Side-chain changes at an antibody interface with a four-helix bundle

The target is a four-helix bundle protein from Alphaproteobacteria, possibly one domain of a longer chain. Its sequence is: MTLAESCYAFTKPFPREEMFGLTSQIRRAAASVAANIAEGHGRESTVSFVHFLRIAQGSLKELETHLLPSGRVGLTQPEPLNAIVKRCESVGRQLRALIRSLQRRVEIEKGSR

The binder is an antibody Fv, numbered sequentially along each chain, and it starts as: VH: QVQLVQSGAEVKKPGSSVKVSCKASGGTSNNYFVSWVRQAPGQGLEWMGWIDTFDGETNYAQKFQGRVIITADESSNTAYMELNSLKSEDTAVYYCAKIYHSYYKLSTGGYYAFLDIWGQGTMVTVSS VL: DIVLTQTPLSLPVSLGDQASISCRSSQSLLYRYGSTYLHWYLQKPGQSPKLLIYKISNRASGVPDRFSGSGSGTDFTLKISRVEAEDLGVYFCSQLSRDAEFTFGAGTKLELK

Folding the sequences together gives this model.
Amino acid sequence: MTLAESCYAFTKPFPREEMFGLTSQIRRAAASVAANIAEGHGRESTVSFVHFLRIAQGSLKELETHLLPSGRVGLTQPEPLNAIVKRCESVGRQLRALIRSLQRRVEIEKGSR
Amino acid sequence: QVQLVQSGAEVKKPGSSVKVSCKASGGTSNNYFVSWVRQAPGQGLEWMGWIDTFDGETNYAQKFQGRVIITADESSNTAYMELNSLKSEDTAVYYCAKIYHSYYKLSTGGYYAFLDIWGQGTMVTVSS
Amino acid sequence: DIVLTQTPLSLPVSLGDQASISCRSSQSLLYRYGSTYLHWYLQKPGQSPKLLIYKISNRASGVPDRFSGSGSGTDFTLKISRVEAEDLGVYFCSQLSRDAEFTFGAGTKLELK
Repeated sequence: MTLAESCYAFTKPFPREEMFGLTSQIRRAAASVAANIAEGHGRESTVSFVHFLRIAQGSLKELETHLLPSGRVGLTQPEPLNAIVKRCESVGRQLRALIRSLQRRVEIEKGSR
Repeated sequence: QVQLVQSGAEVKKPGSSVKVSCKASGGTSNNYFVSWVRQAPGQGLEWMGWIDTFDGETNYAQKFQGRVIITADESSNTAYMELNSLKSEDTAVYYCAKIYHSYYKLSTGGYYAFLDIWGQGTMVTVSS
Repeated sequence: DIVLTQTPLSLPVSLGDQASISCRSSQSLLYRYGSTYLHWYLQKPGQSPKLLIYKISNRASGVPDRFSGSGSGTDFTLKISRVEAEDLGVYFCSQLSRDAEFTFGAGTKLELK
């Protein structure tokens, strides 16, 4: 299950009054992470790919910023919140590792010139 | 500066359907909520429903549930409102309006949302 | 279903008069975080409605300070300290419900005597 799918499920029980608040903002941020990873993967340039992965990192940070208030104002139980936060942390580690690997590839390409 | 431009006036017979368009221009994305509100001649404002153009989620007023269909086409930045089984009581000006909603903040108790930018209105006349 | 009752339905004035318009809600509009989504719109003759006041007392951009909103719970008031010609039209109170639905009062027509 993707992070975006998990965030839709996570926000589904939220009261309708949050539709213009935390529900929409969590869903949009989660979808943006996935969209930027996919856009970067479709690029031919390693530099371009890294660029979109860094945008995805920004979207992930935004998502985490919205998840915190949902617990504090009582919209969710601790267990679902902790699960989603762990998914965000896992995606964050994967993004950093991939960016580090691609940056090394860029350095090798410059050196071979 | 977003602008909402609606399709032109229509004359319809009872029992038919109408589909009004609302094109957004001057904005940066399709990621907004569009609400539909109507006003019968000499009467007040009546909310019909809204759509989240991001994912197509809708919310309809109970009075119109089953007769109204609100849709969006992200490729053209256009929202649509279709009202079926028209009656003479459906004669009205139909408005689209963009819902503004603020960034969520704990310090201000959440968010605020209202009907910010309105289209020019579309007169729909239902007569024999 | 929340019903908003406006009084008066028609308010004849002379230019320079003070005007006062009431909006009463069938239910409290106080949200769990102290927010109240009670708004005022002005529809001038031949025009679309425009936001005038949001969340009881906050003036929209470009709205002169002769307009003020107040109230809490179920009773709300819009005041105009000195009516000018451009203030003529129909004033609607409106609310955003906990089910993410909008409703409107019947309107108050501000018109010359």

The target site runs from Arg16 through a short loop at Phe20 and Gly21 to Ala31, and includes Tyr8 and a helical face from Glu62 to Val73. All structures and binding outcomes here are computed, with none measured in the lab. Each candidate is compared with its parent, the best design so far.

We begin with light-chain L96G, at a leucine that rests against target Phe20. With this change, predicted affinity falls, and the parent stays. No reliable pose emerges, but removing the side chain probably leaves a gap beside the target's ring.

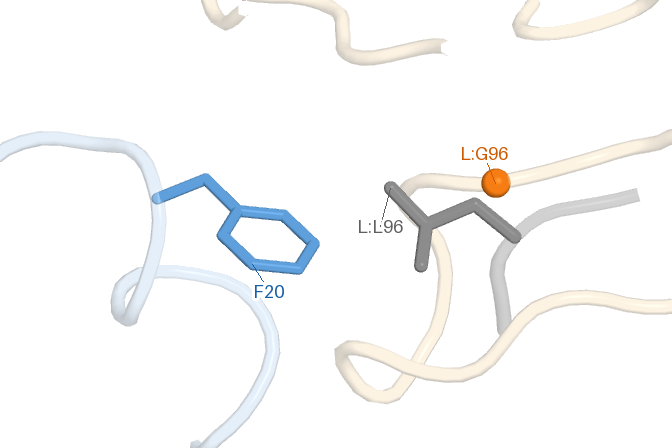
Light-chain L96G beside target Phe20, with the old side chain gray, the new residue orange and the target blue. Dashes in these pictures mark polar contacts in a single prediction; the discussion ignores those that don't recur across predictions.

Heavy-chain Y111F alters a tyrosine that lies against target Phe20 and Gly21 and hydrogen-bonds to the Glu17 backbone. The modelled interface is more stable, and the change is kept. Phenylalanine gives up the hydrogen bond but touches target Glu17, Glu18, Phe20 and Gly21. Packing of the ring seems to matter more here than the hydroxyl.

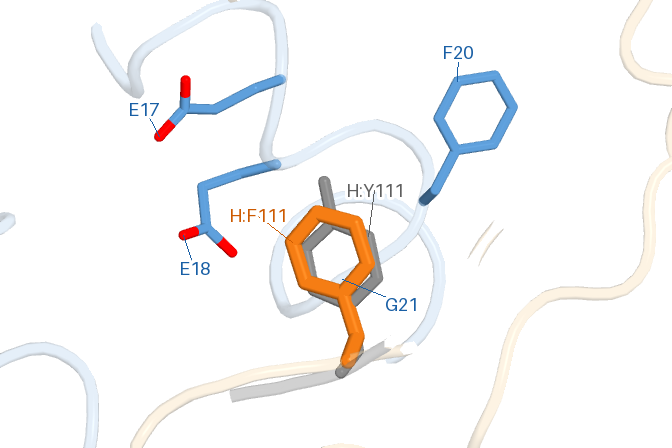
Heavy-chain Y111F with target Glu17, Glu18, Phe20 and Gly21.

Light-chain Y31N+D99E changes residues that only graze target Glu17 and Arg16, respectively. Predicted affinity registers a gain, and this candidate becomes the parent. The asparagine makes no lasting contact, and the glutamate remains marginal. Nearby, light-chain Arg32 trades its salt bridge with target Glu17 for a hydrogen bond to the Val73 backbone, while light-chain Tyr33 bonds to target Glu18. The benefit may come from this rearrangement, though neither change can be credited alone.

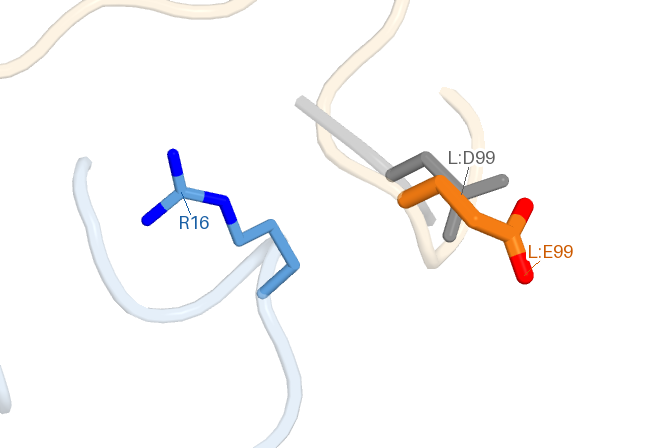
Light-chain D99E near target Arg16.

The next candidate is heavy-chain I99L + light-chain R32Y+A100N. The isoleucine contacts target Phe20, the arginine meets target Val73 and Leu75, and the alanine touches target Arg16. This sequence is predicted to bind far more loosely and is set aside. Without a dependable pose, contacts cannot explain the loss or divide it among the changes.

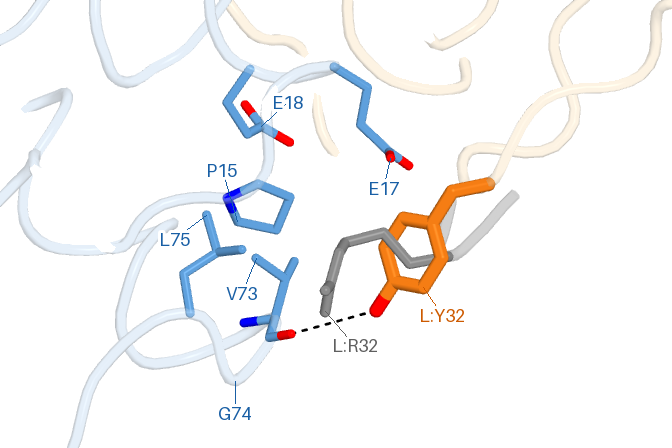
Light-chain R32Y among target Glu17, Glu18, Val73 and Leu75.

Now take heavy-chain H101Q + light-chain R32S+Y37M. The histidine touches target Phe20 and bonds to its backbone, the arginine reaches target Val73 and Leu75, and the tyrosine has no regular target partner. Through these changes predicted affinity rises, and all three carry forward. Glutamine preserves the histidine's contacts and adds hydrogen bonds to target Ser24 and Arg28, plausibly because its flexible amide can both donate and accept. Serine bonds to target Glu17, while methionine makes no consistent contact. The new bonds may explain the gain, but this candidate does not separate the contributions.

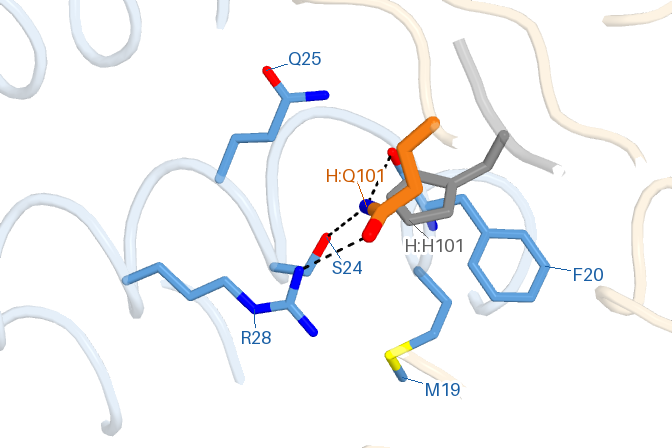
Heavy-chain H101Q with target Phe20, Ser24 and Arg28.

Heavy-chain F54L+F111R replaces two rings, the first against target Arg27 and Ala31, the second against target Phe20 and Gly21. The computed interface is less stable, so the parent stands. Leucine touches target Arg27 and Arg28, and arginine forms a salt bridge with target Glu18 but leaves Phe20. The new charge pair apparently fails to repay the lost aromatic packing.

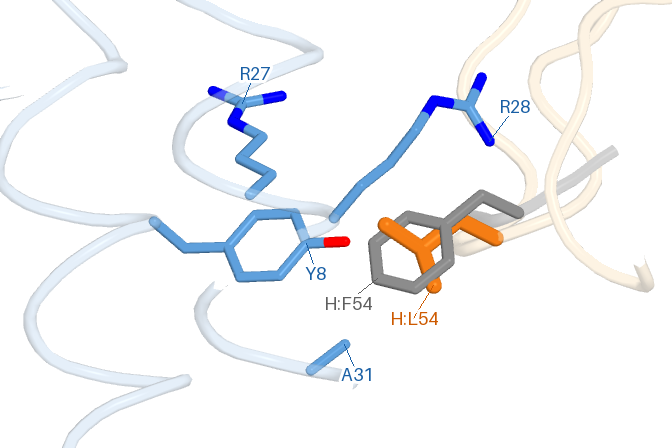
Heavy-chain F54L with target Tyr8, Arg27, Arg28 and Ala31.

Consider heavy-chain E57D+S102T + light-chain E99S. Heavy-chain Glu57 pairs with target Arg16 and touches Met19, the serine's backbone bonds to target Gln25, and the light-chain glutamate brushes target Arg16. Predicted affinity is down, and the changes are dropped. Threonine and the new serine keep their predecessors' contacts, but aspartate loses the salt bridge and scarcely reaches target Met19. Its shorter reach is a likely cause, although it is not tested alone.

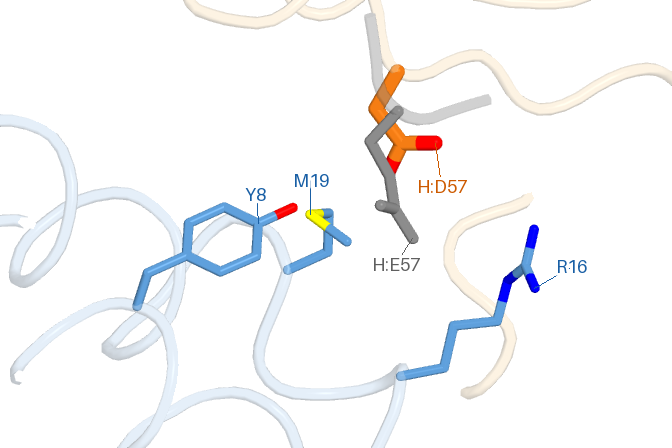
Heavy-chain E57D with target Tyr8, Arg16 and Met19.

In heavy-chain L106P+F111Y + light-chain M37Y, the leucine starts against target Arg72 and Val73, the phenylalanine against target Phe20 and Gly21, and the methionine without a stable contact. This sequence is expected to bind more loosely and is not kept. Proline only skims target Arg72, and heavy-chain Tyr104 loses its backbone bond to target Gln25, suggesting a distorted binding loop. Heavy-chain Tyr111 recovers its bond to target Glu17, but it has already proved the less favored ring in an earlier parent.

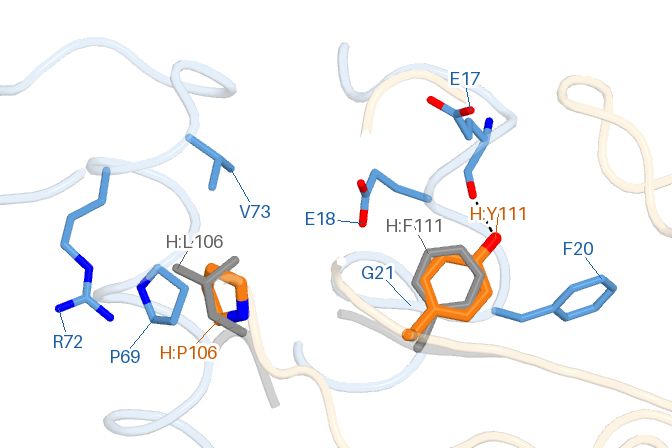
Heavy-chain L106P+F111Y with target Glu17, Phe20, Gly21, Arg72 and Val73.

Heavy-chain Y104H + light-chain L96F comes next. The tyrosine covers target Gly21, Leu22 and Pro69 and bonds through its backbone to Gln25, while the leucine adjoins target Phe20. With the binder modified this way, predicted affinity falls sharply, and the parent remains. Histidine retains only target Gly21 and Leu22. The new phenylalanine still meets target Phe20, but light-chain Phe102 no longer does. Reduced coverage at one position and crowding at the other may both contribute.

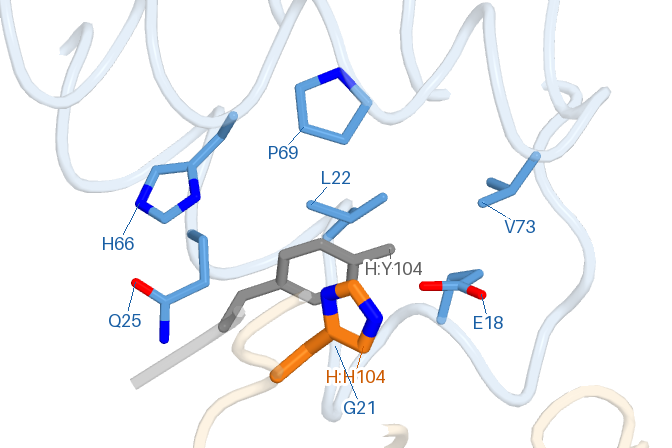
Heavy-chain Y104H with target Gly21, Leu22, Gln25 and Pro69.

Light-chain S32R replaces a serine that hydrogen-bonds to target Glu17. The modelled interface is about as stable as before, and serine stays. Arginine makes a salt bridge with target Glu17 and bonds to the Val73 backbone, so one set of polar contacts seems to substitute for another.

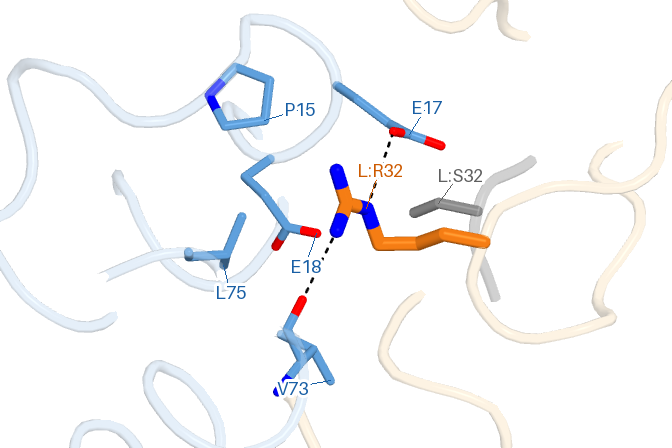
Light-chain S32R with target Glu17, Glu18 and Val73.

Light-chain R98K alters an arginine that holds target Glu17 by packing, a salt bridge and a hydrogen bond between backbones. Predicted affinity is essentially flat, and the parent is retained. Lysine keeps the packing and backbone bond without the salt bridge, which suggests that this bridge adds little.

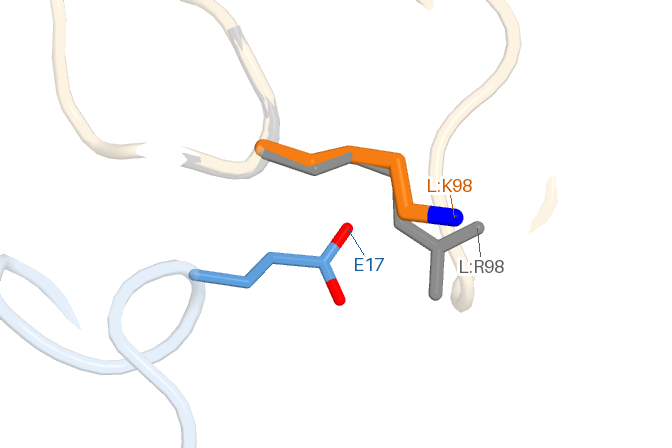
Light-chain R98K beside target Glu17.

Heavy-chain F33L+F111I changes one ring spanning target Met19, Phe20, Ser24 and Arg28, and another over target Phe20 and Gly21. The sequence is predicted to bind much more loosely and is discarded. Leucine keeps only target Phe20, and isoleucine only target Gly21. Heavy-chain Asp52 and Asp55 also lose their salt bridges to target Arg28 and Arg27. Smaller, branched side chains probably cannot cover the surface that the two flat rings do.

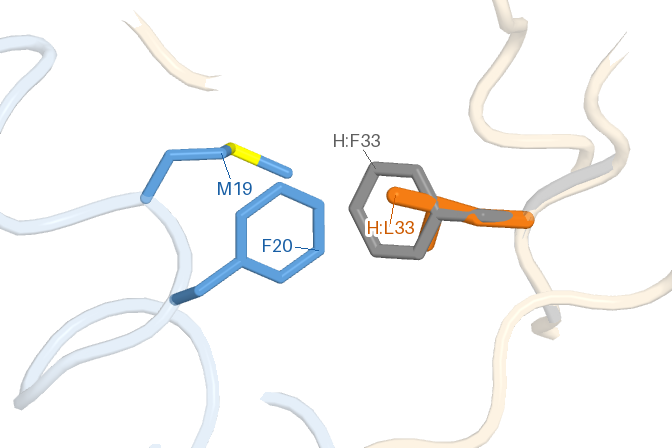
Heavy-chain F33L with target Met19 and Phe20, the old binder superimposed on the new pose.

Light-chain S32R+F102Y changes the serine bonded to target Glu17 and a phenylalanine touching target Phe20. Through this pair predicted affinity falls, and neither is adopted. Arginine reaches target Val73 and Leu75, while tyrosine has no sustained target contact. Since S32R alone is roughly neutral, suspicion falls on F102Y, whose hydroxyl may fit poorly in these nonpolar surroundings.

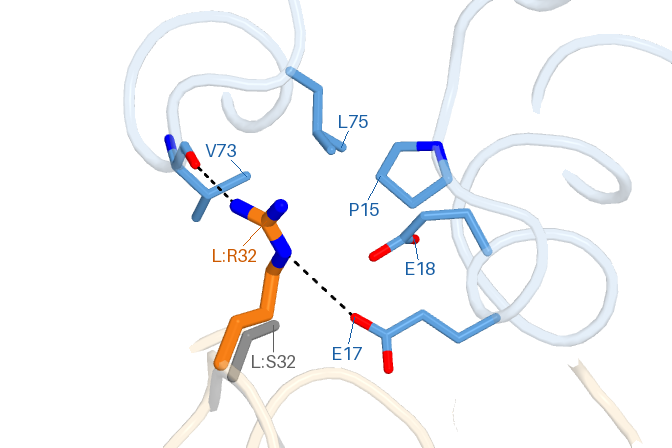
Light-chain S32R with target Glu17, Val73 and Leu75.

Heavy-chain Q101H replaces the glutamine that bonds to target Ser24, Arg28 and the Phe20 backbone. The computed interface is less stable, so glutamine stays. Histidine holds only target Phe20, and heavy-chain Asn31 and Phe33 each lose an interaction with target Arg28. This single reversal isolates a benefit of glutamine, most likely its wider hydrogen bonding.

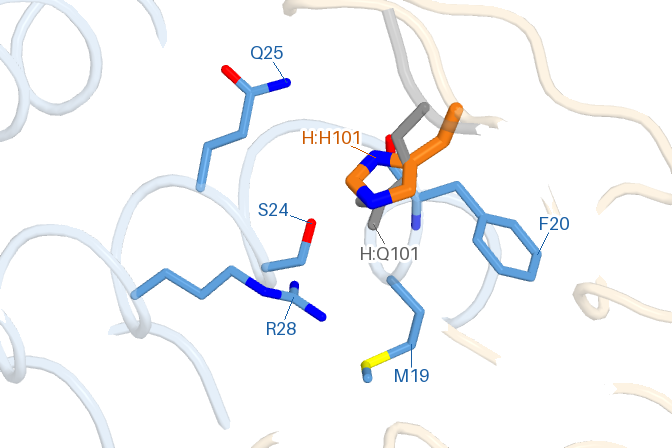
Heavy-chain Q101H with target Phe20, Ser24 and Arg28.

Heavy-chain F111I + light-chain F102G changes two rings that both contact target Phe20, the first also touching Gly21. Predicted affinity is far down, and the parent is unchanged. The model cannot place this binder with confidence, so we can only infer that too much packing around the target's ring is gone.

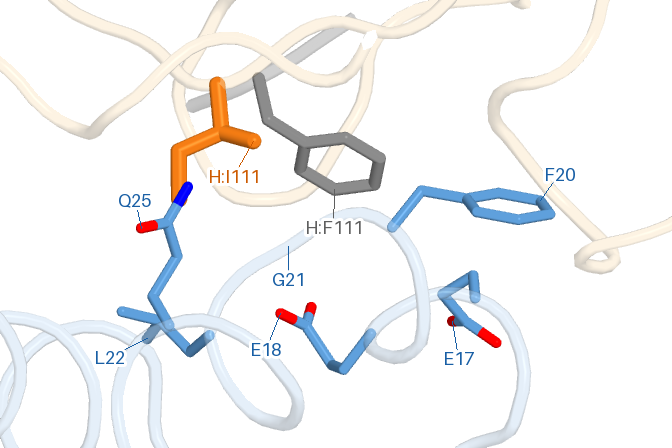
Heavy-chain F111I with target Glu18, Phe20, Gly21 and Leu22.

Heavy-chain A113I alters an alanine lying against target Phe20. This sequence is predicted to bind more loosely, and alanine is retained. Isoleucine still touches that ring, but heavy-chain Tyr104 loses target Gly21 and Leu22. The added bulk probably pushes neighboring residues out of place.

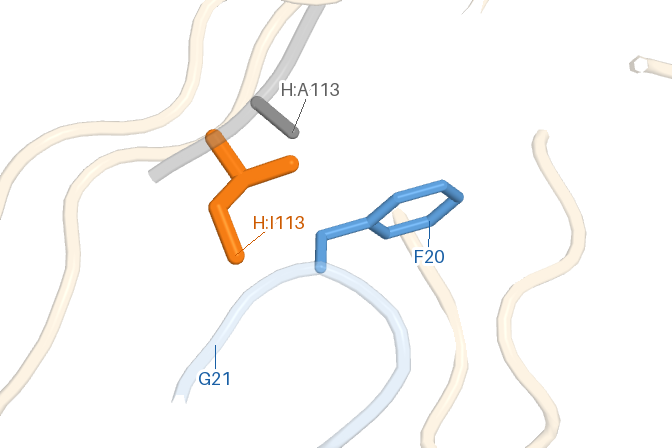
Heavy-chain A113I with target Phe20 and Gly21.

The best design overall carries heavy-chain H101Q+Y111F and light-chain Y31N+R32S+Y37M+D99E. It has a confidently modelled interface and is predicted to bind far better than the start. Its sequence is: VH: QVQLVQSGAEVKKPGSSVKVSCKASGGTSNNYFVSWVRQAPGQGLEWMGWIDTFDGETNYAQKFQGRVIITADESSNTAYMELNSLKSEDTAVYYCAKIYQSYYKLSTGGFYAFLDIWGQGTMVTVSS VL: DIVLTQTPLSLPVSLGDQASISCRSSQSLLNSYGSTMLHWYLQKPGQSPKLLIYKISNRASGVPDRFSGSGSGTDFTLKISRVEAEDLGVYFCSQLSREAEFTFGAGTKLELK

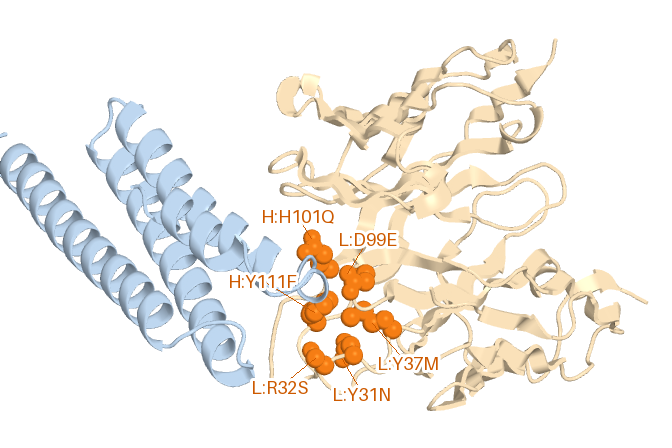
The whole final complex, with the target pale blue, the binder pale orange and side chains that differ from the start as orange spheres.

For this target, the predictions favor a close-fitting nonpolar pocket around Phe20. Its rings are heavy-chain Phe33, Trp50 and Phe111 and light-chain Phe102, with aliphatic packing from heavy-chain Ile99 and Ala113 and light-chain Leu96 and Ala100. Single changes support phenylalanine over tyrosine at heavy-chain 111, a small residue at heavy-chain 113, and leucine over glycine at light-chain 96. They also support glutamine at heavy-chain 101, linking the target's loop to its Ser24 and Arg28.

Combined changes suggest, less directly, keeping heavy-chain Phe54, Tyr104 and Leu106 against the target helices, and a glutamate at heavy-chain 57 long enough to reach target Arg16. Near target Glu17 there is more freedom, with serine or arginine tolerated at light-chain 32 and arginine or lysine at light-chain 98. The predictions argue against hollowing out the pocket, crowding it, or placing hydroxyls or charges where its phenylalanines sit.